Designing a minibinder for 5-carboxymethyl-2-hydroxymuconate Delta-isomerase

A single arginine projects from a strand into a site otherwise made of loops and helices. The target is 5-carboxymethyl-2-hydroxymuconate Delta-isomerase from Pseudomonadota, and the 93-residue binder meets it mainly through its third helix, helped by its first.

Target sequence: MPHFIVEYSANIEKELDLPAFLPKIRDKAVETGVFPLGGVRVRAARRDHYVVADGAPENAFVHVTARLREGRPFEVRKEAGNAIFEVICDHLQPIFDSRPLGISFEMQEIDMDFNFKKNNLHRIMREKYPEKNL

Starting binder: GDSPAERREKLRLRQQAFRLLRRYRRLLRAAARRASSLSPAELAYVEQEARSFAQQVQEILAKYGLNEPGADNILDELIEVEYAANNIVRYAR

In silico complex, binder last:
């Protein structure tokens, strides 16, 4: 059930290539074996109002937040987080090489007592891809 | 649709499934906290109990009806809990 939320400064939108970026996050999340495809949601939000470091107009940021259900061991979460962060950094490397850029990623567990959901994507993914163990 | 008696039985089955899923989650939360130090006997117990909970929920879901309103809620939680169980067992092994 993870939500991956990409926030980014507007000054890099043209370079960011979101249509390529967001599926890479999904694919790595599933590849780790930690997250079922039917629970994965990836989205991005442009930030038009920001200050990065000294406020120079070329300074940029990308921050990714993963919100996931609790109940995995620390090391399982750490390994998945490292793998996903590597994909984030690899995609952003050309921007990082060309301008001041801050990249960060955090993982937050959701309290299961306050995790309200109604989701048919698990069933639909199983029906659509019966040969995979989704 | 359903008669009042049929609606009551489906509600009872759904409540039973979520009681089992809550117990399954509690087992896994406890196991996850100790995953690096579980003995082989403790891991075998967790695996046995996880299989039992999953089987019981699957049996309830079969009686409830896979196409019934609310079946997706039971299936969704079962899949999420089973992923967590697999993550714990694979790590602890």
């Amino acid at each position: 059930m993870p939500h991956f939320i990409v926030e980014y400064s507007a000054n890099i939108e043209k370079e960011l290539d979101l249509p390529a970026f967001l599926p890479k996050i999904r694919d790595k999340a599933v590849e780790t074996g930690v997250f079922p495809l039917g629970g994965v949601r990836v989205r991005a939000a442009r930030r038009d109002h920001y200050v990065v470091a000294d406020g120079a107009p070329e300074n940029a940021f990308v921050h990714v937040t993963a919100r996931l259900r609790e109940g995995r061991p620390f090391e399982v979460r750490k390994e998945a987080g490292n793998a996903i962060f590597e994909v984030i950094c690899d995609h952003l490397q050309p921007i990082f090489d060309s301008r001041p850029l801050g990249i960060s990623f955090e993982m937050q567990e959701i309290d299961m007592d306050f995790n309200f959901k109604k989701n048919n994507l698990h069933r639909i993914m199983r029906e659509k891809y019966p040969e995979k163990n989704l | 649709g359903d008669s009042p008696a049929e609606r009551r039985e489906k509600l009872r089955l759904r409540q039973q499934a979520f009681r089992l899923l809550r117990r399954y989650r509690r087992l896994l939360r406890a196991a996850a906290r100790r995953a690096s130090s579980l003995s082989p006997a403790e891991l075998a117990y967790v695996e046995q109990e996880a299989r039992s909970f999953a089987q019981q929920v699957q049996e309830i879901l079969a009686k409830y009806g896979l196409n019934e309103p609310g079946a997706d809620n039971i299936l969704d939680e079962l899949i999420e809990v089973e992923y967590a169980a697999n993550n714990i067992v694979r790590y602890a092994r």

All structures and effects described here are predictions from a structural model, plausible but untested. Each candidate is compared with the baseline, the best design up to that point.

1. What follows from N67->S and A84->I? Binder loop residue N67 has no lasting target contact, while A84 in helix 3 just brushes target G71 and R72. The pair is predicted to stabilize the complex and becomes the baseline. S67 stays clear of the target, but I84 rests against target R69 and R72. The larger hydrocarbon may fill space beside the arginine stems, though its contribution is not isolated.

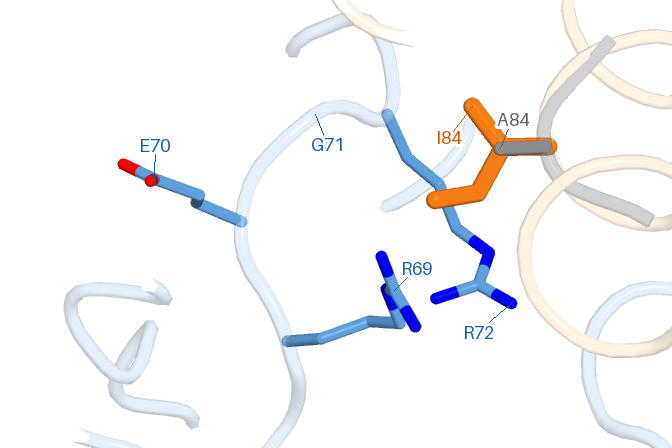
A84->I near target R69 and R72, with the old side chain gray, the new one orange and target residues blue. Dashes in these pictures mark polar contacts in a single prediction; the text counts only contacts that most of the models share.

2. How do D72->E, Y83->F and I88->L fare together? All lie in helix 3: D72 forms a salt bridge with target R123, Y83 covers the target's V34–P36 loop, and I88 meets target P73. The model predicts a destabilized complex, so the baseline stays. These contacts all survive, and F83 adds target L134, leaving the loss unexplained.

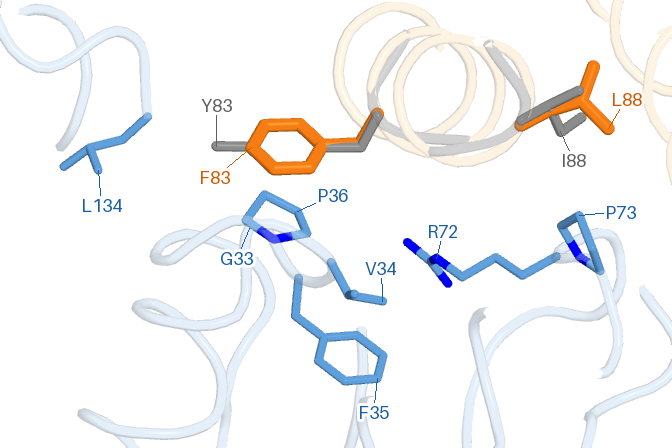
Y83->F and I88->L with target V34, F35, P36, P73 and L134.

3. What about R29->M, E77->A and N87->D? R29 in helix 1 pairs with target E70, and E77 in helix 3 with target R69 and K117. Farther along, N87 hydrogen-bonds to target R72 and the G33 backbone. Strong destabilization is predicted, and the candidate is dropped. The model cannot place it reliably. Removing charged partners and the amide's hydrogen-bond donor could each contribute.

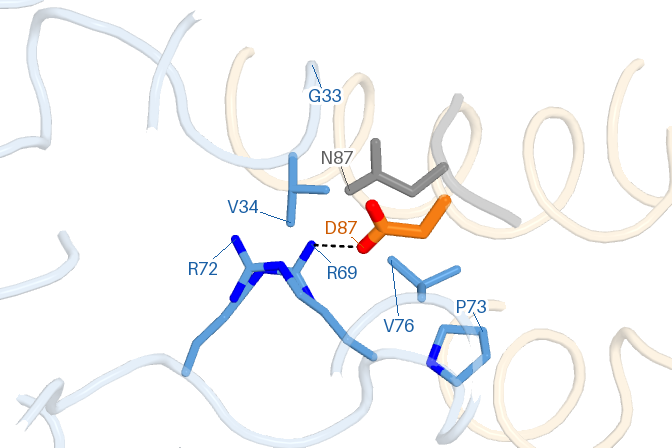
N87->D among target G33, V34, R72 and V76.

4. What happens with N73->V, I84->D and N87->D? N73 in helix 3 skims target K117–N119, I84 leans on target R69 and R72, and N87 bonds to target G33 and R72. These replacements are predicted to destabilize the complex greatly and are not kept. Both aspartates form salt bridges with target R72, and D84 also with R69, while V73 stays peripheral. Those bridges may not repay the cost of partly burying neighboring acids and losing the G33 bond.

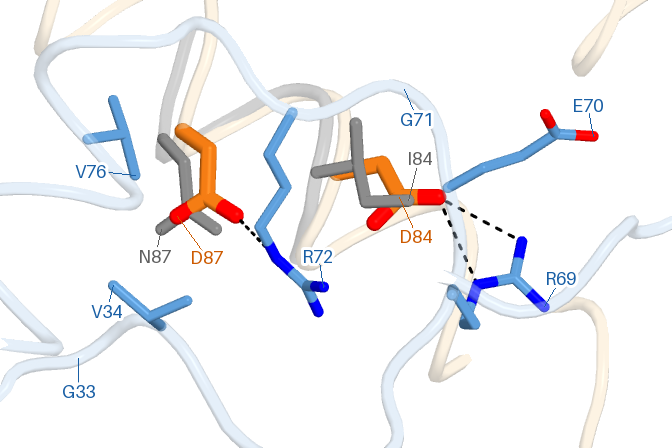
N87->D and I84->D beside target G33, R69 and R72.

5. What does L61->E do? L61 sits in helix 2 with no persistent target contact. The complex is predicted to be far less stable, so leucine stays. E61 only grazes target R126, yet contacts shift elsewhere: binder R29 gains target D111 and D113, while binder E77 loses target K117. The leucine may support the helical bundle, where a charge would fit poorly.

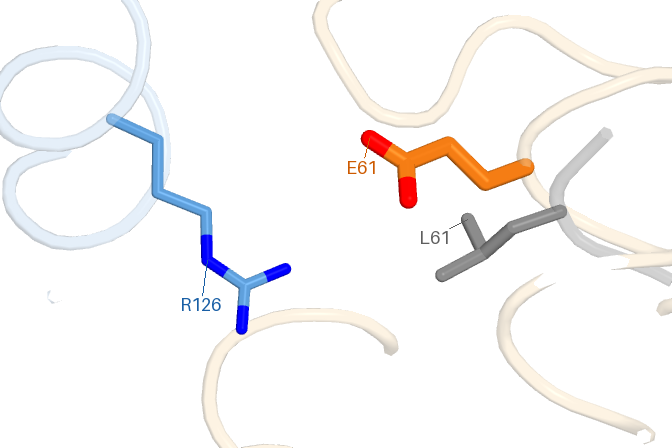
L61->E near target R126, with the old binder laid onto the new pose.

6. How does the complex respond to D72->L, N73->D and Y83->L? D72 pairs with target R123, N73 lies loosely by target K117–N119, and Y83 spans target V34–P36. The prediction is severe destabilization, and the baseline holds. L72 still touches target R123 but cannot form a salt bridge, D73 gains no partner, and L83 meets the same loop without a ring. Lost charge pairing and reduced coverage are both plausible causes.

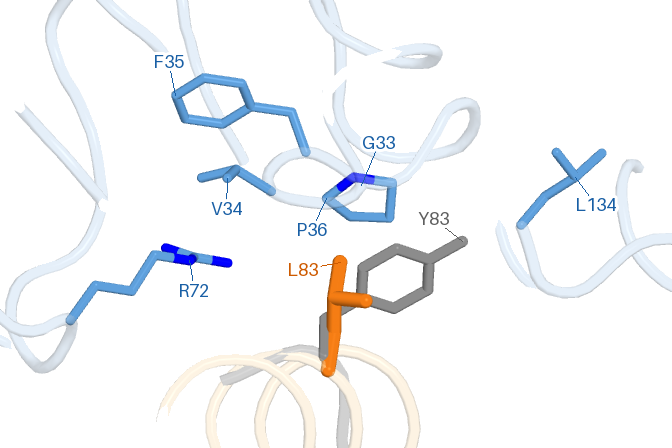
Y83->L against target V34, F35 and P36.

7. What comes of Y91->Q? Near the end of helix 3, Y91 lies against target P73, E75 and V76 and hydrogen-bonds to E75. Predicted stability is essentially unchanged, and tyrosine remains. Q91 still touches target P73 and E75 and bonds to the backbone of E75 and V76. These bonds may offset the loss of the ring.

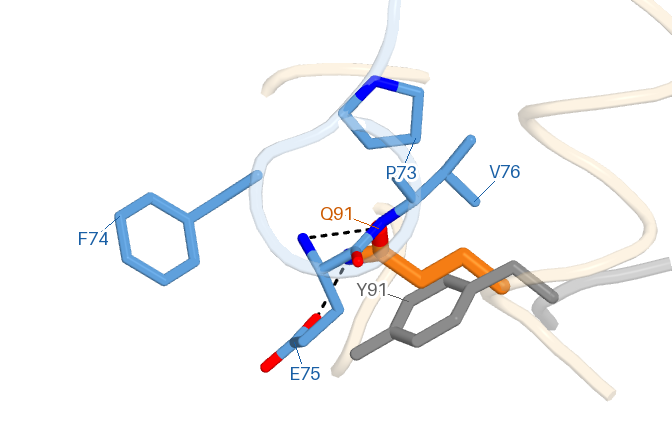
Y91->Q beside target P73, E75 and V76.

8. What results from D76->L, N87->W and Y91->K? D76 in helix 3 pairs with target K117 and bonds to N119, N87 bonds to target G33 and R72, and Y91 to target E75. The trio is predicted to destabilize the complex sharply and is discarded. No dependable binding arrangement emerges. Leucine cannot replace the acid's polar interactions, and tryptophan may crowd its neighbors, but neither effect is isolated.

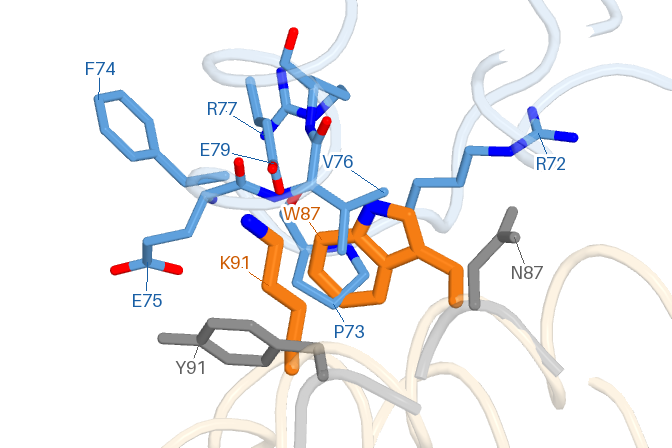
N87->W and Y91->K near target R72, P73, E75 and V76, with the variant laid onto the earlier pose.

9. Where do Y83->L, I84->R and N87->I lead? Y83 covers target V34–P36, I84 meets target R69 and R72, and N87 bonds to target G33 and R72. A large predicted destabilization leaves the baseline in place. The binder's position is too uncertain to assign contacts. R84 might repel the target's arginines, while I87 has no side-chain hydrogen bonds to offer.

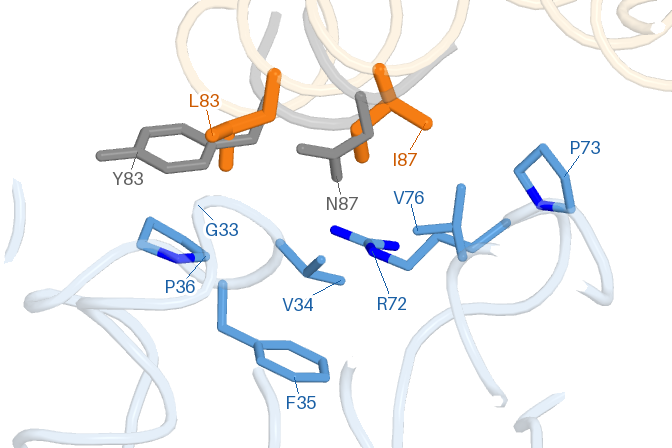
Y83->L and N87->I with target V34, F35, P36 and R72.

10. What is the effect of L66->T, N87->S and Y91->Q? Loop residue L66 has no regular target partner, N87 bonds to target G33 and R72, and Y91 lies along target P73, E75 and V76. Together they are predicted to stabilize the complex, and all enter the baseline. T66 brushes target R123, S87 makes only light contacts, and Q91 bonds to the target's E75 and V76 backbone. Binder Y83 and I84 gain target G33 and G71 respectively, so serine may let the helix settle closer. Y91->Q alone was neutral, which points to the other replacements or the combination.

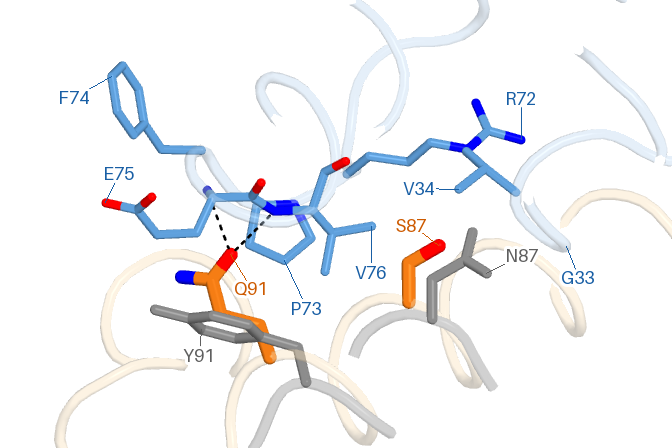
Y91->Q and N87->S with target V34, R72, P73, E75 and V76.

11. How do L75->E and D76->E compare with the baseline? In helix 3, L75 rests against target R123, while D76 pairs with target K117 and bonds to N119. The pair is predicted to destabilize the complex and is set aside. E75 touches target R123 without forming a salt bridge. E76 keeps its bridge to target K117 but loses the N119 bond, perhaps because it is too long.

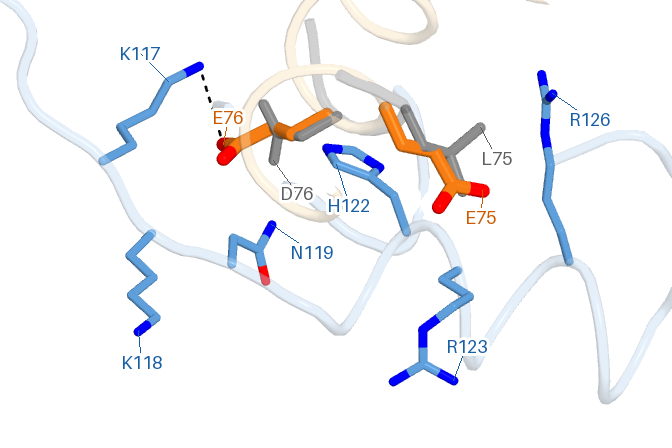
D76->E and L75->E near target K117, N119, H122 and R123.

12. What if D76->E comes with S87->E? D76 engages target K117, N119 and H122, and S87 lightly touches target V34, R72, P73 and V76. Here the predicted destabilization is large, and neither is kept. E76 again lacks the N119 bond. E87 pairs with target R69 and R72, but binder E80 loses its hydrogen bonds to target M1 and H122. The longer acids may displace the helix.

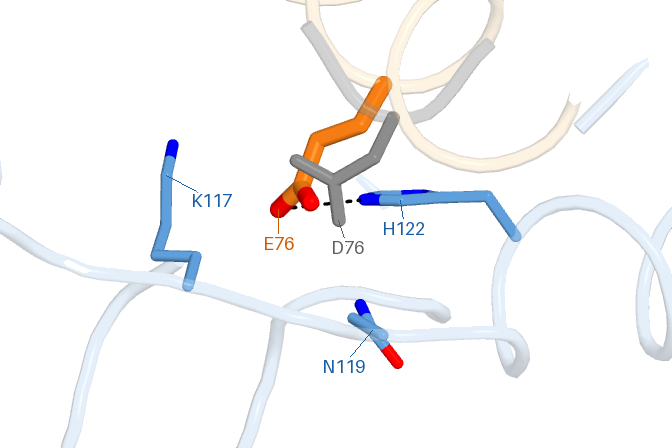
D76->E beside target K117, N119 and H122.

13. What does V81->N bring? V81 in helix 3 makes only glancing contact with target R69. This replacement is predicted to stabilize the complex and joins the baseline. N81 hydrogen-bonds to R69, which valine's side chain cannot do, suggesting that a neutral acceptor suits this spot. Binder R29 also gains target M112 and D113, although binder E77 loses its bridge to target K117.

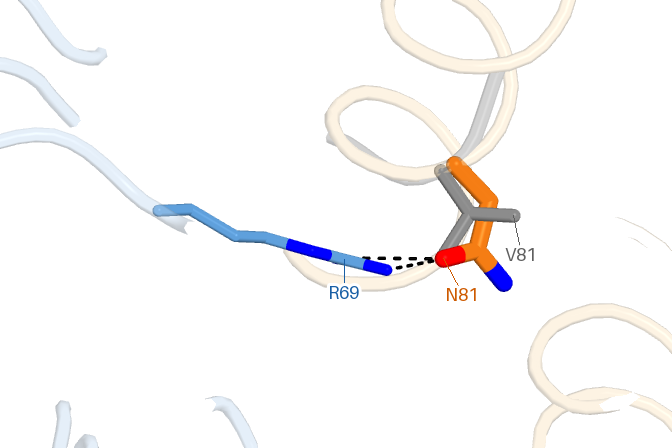
V81->N next to target R69.

14. What changes with I79->L and I88->V? In helix 3, I79 nestles among target P36, H122 and R126, and I88 meets target P73. The model predicts destabilization, so both isoleucines stay. V88 retains its proline contact, but L79 keeps only target H122. Isoleucine's branching may fit the recess at 79 better, though the smaller valine could also contribute.

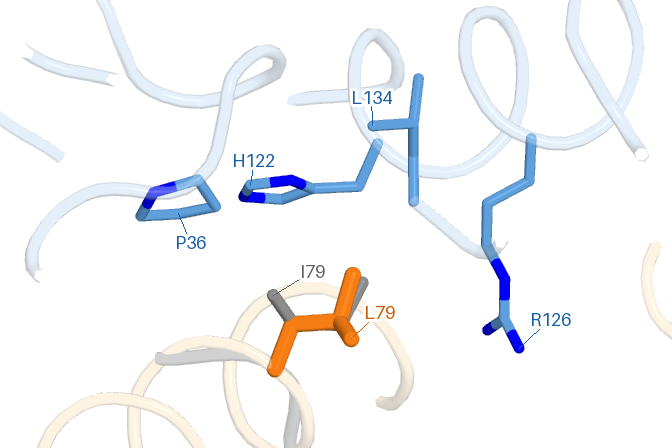
I79->L among target P36, H122 and R126.

15. And L75->I? L75 now lies against target H122 and R123. The predicted complex is about as stable as before, and leucine is retained. I75 keeps R123 but loses H122, which binder E80 now rests against. The position seems to tolerate either hydrocarbon shape.

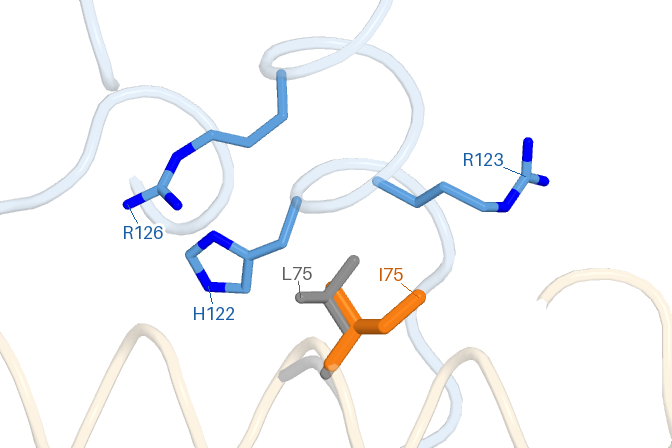
L75->I near target H122 and R123.

16. What do R29->A and Q91->R do? R29 pairs with target E70 and D113 and touches M112, while Q91 bonds to the target's F74–V76 backbone. They are predicted to destabilize the complex and are not adopted. A29 merely brushes target M112, and R91 touches target P73 and E75 without the backbone bonds. Either loss of polar contacts could explain the result.

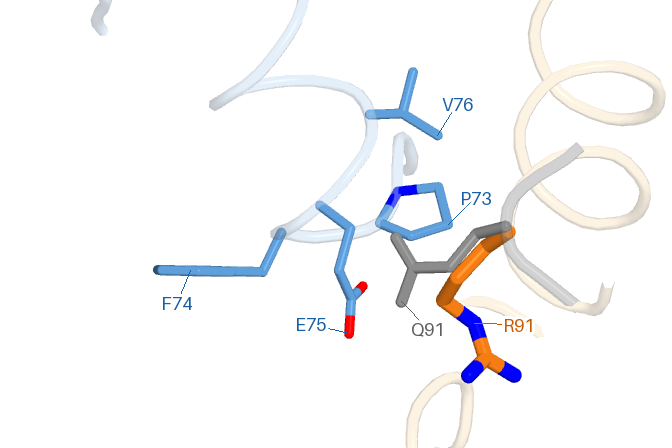
Q91->R beside target P73, F74, E75 and V76.

The best design is candidate 13, carrying L66->T, N67->S, V81->N, A84->I, N87->S and Y91->Q. Its complex is predicted to be far more stable than the starting one, with a confidently modelled interface.

Final binder: GDSPAERREKLRLRQQAFRLLRRYRRLLRAAARRASSLSPAELAYVEQEARSFAQQVQEILAKYGTSEPGADNILDELIENEYIANSIVRQAR

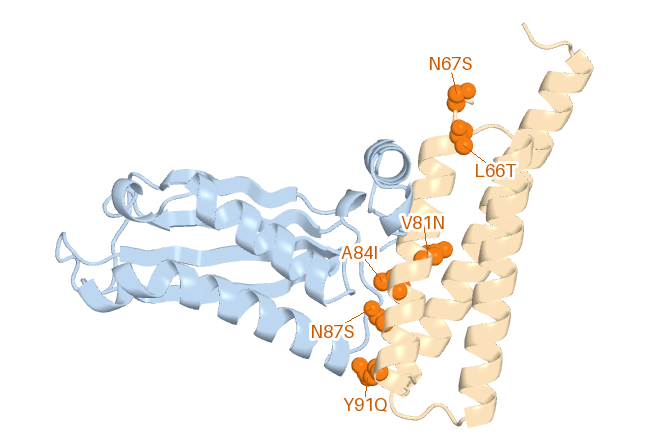
The whole final complex, with the target pale blue, the binder pale orange and side chains that differ from the start as orange spheres.

For this target, the predictions favor a helix that combines fitted hydrophobic side chains with well-placed polar ones. Binder I79 and Y83 cover the region around target P36, I84 lies by target G71 and R72, and I88 meets target P73, while either leucine or isoleucine serves at binder 75. The binder's acids hold the polar patches: D72 faces target R123, D76 target K117 and N119, E77 target R69, and E80 target M1 and H122. From helix 1, R25 and R29 supply positive charge to the target's E70 and D113 region.

Near target R69 and R72, the predictions favor neutral residues, with a hydrogen-bond acceptor at binder 81 and a small polar side chain at 87. Glutamine or tyrosine suits 91. They disfavor an acid at 61 and, on evidence from combined replacements, charge at 84, acidic or bulky residues at 87, a longer acid at 76 and loss of the arginine at 29. A new salt bridge does not by itself ensure a more stable predicted complex.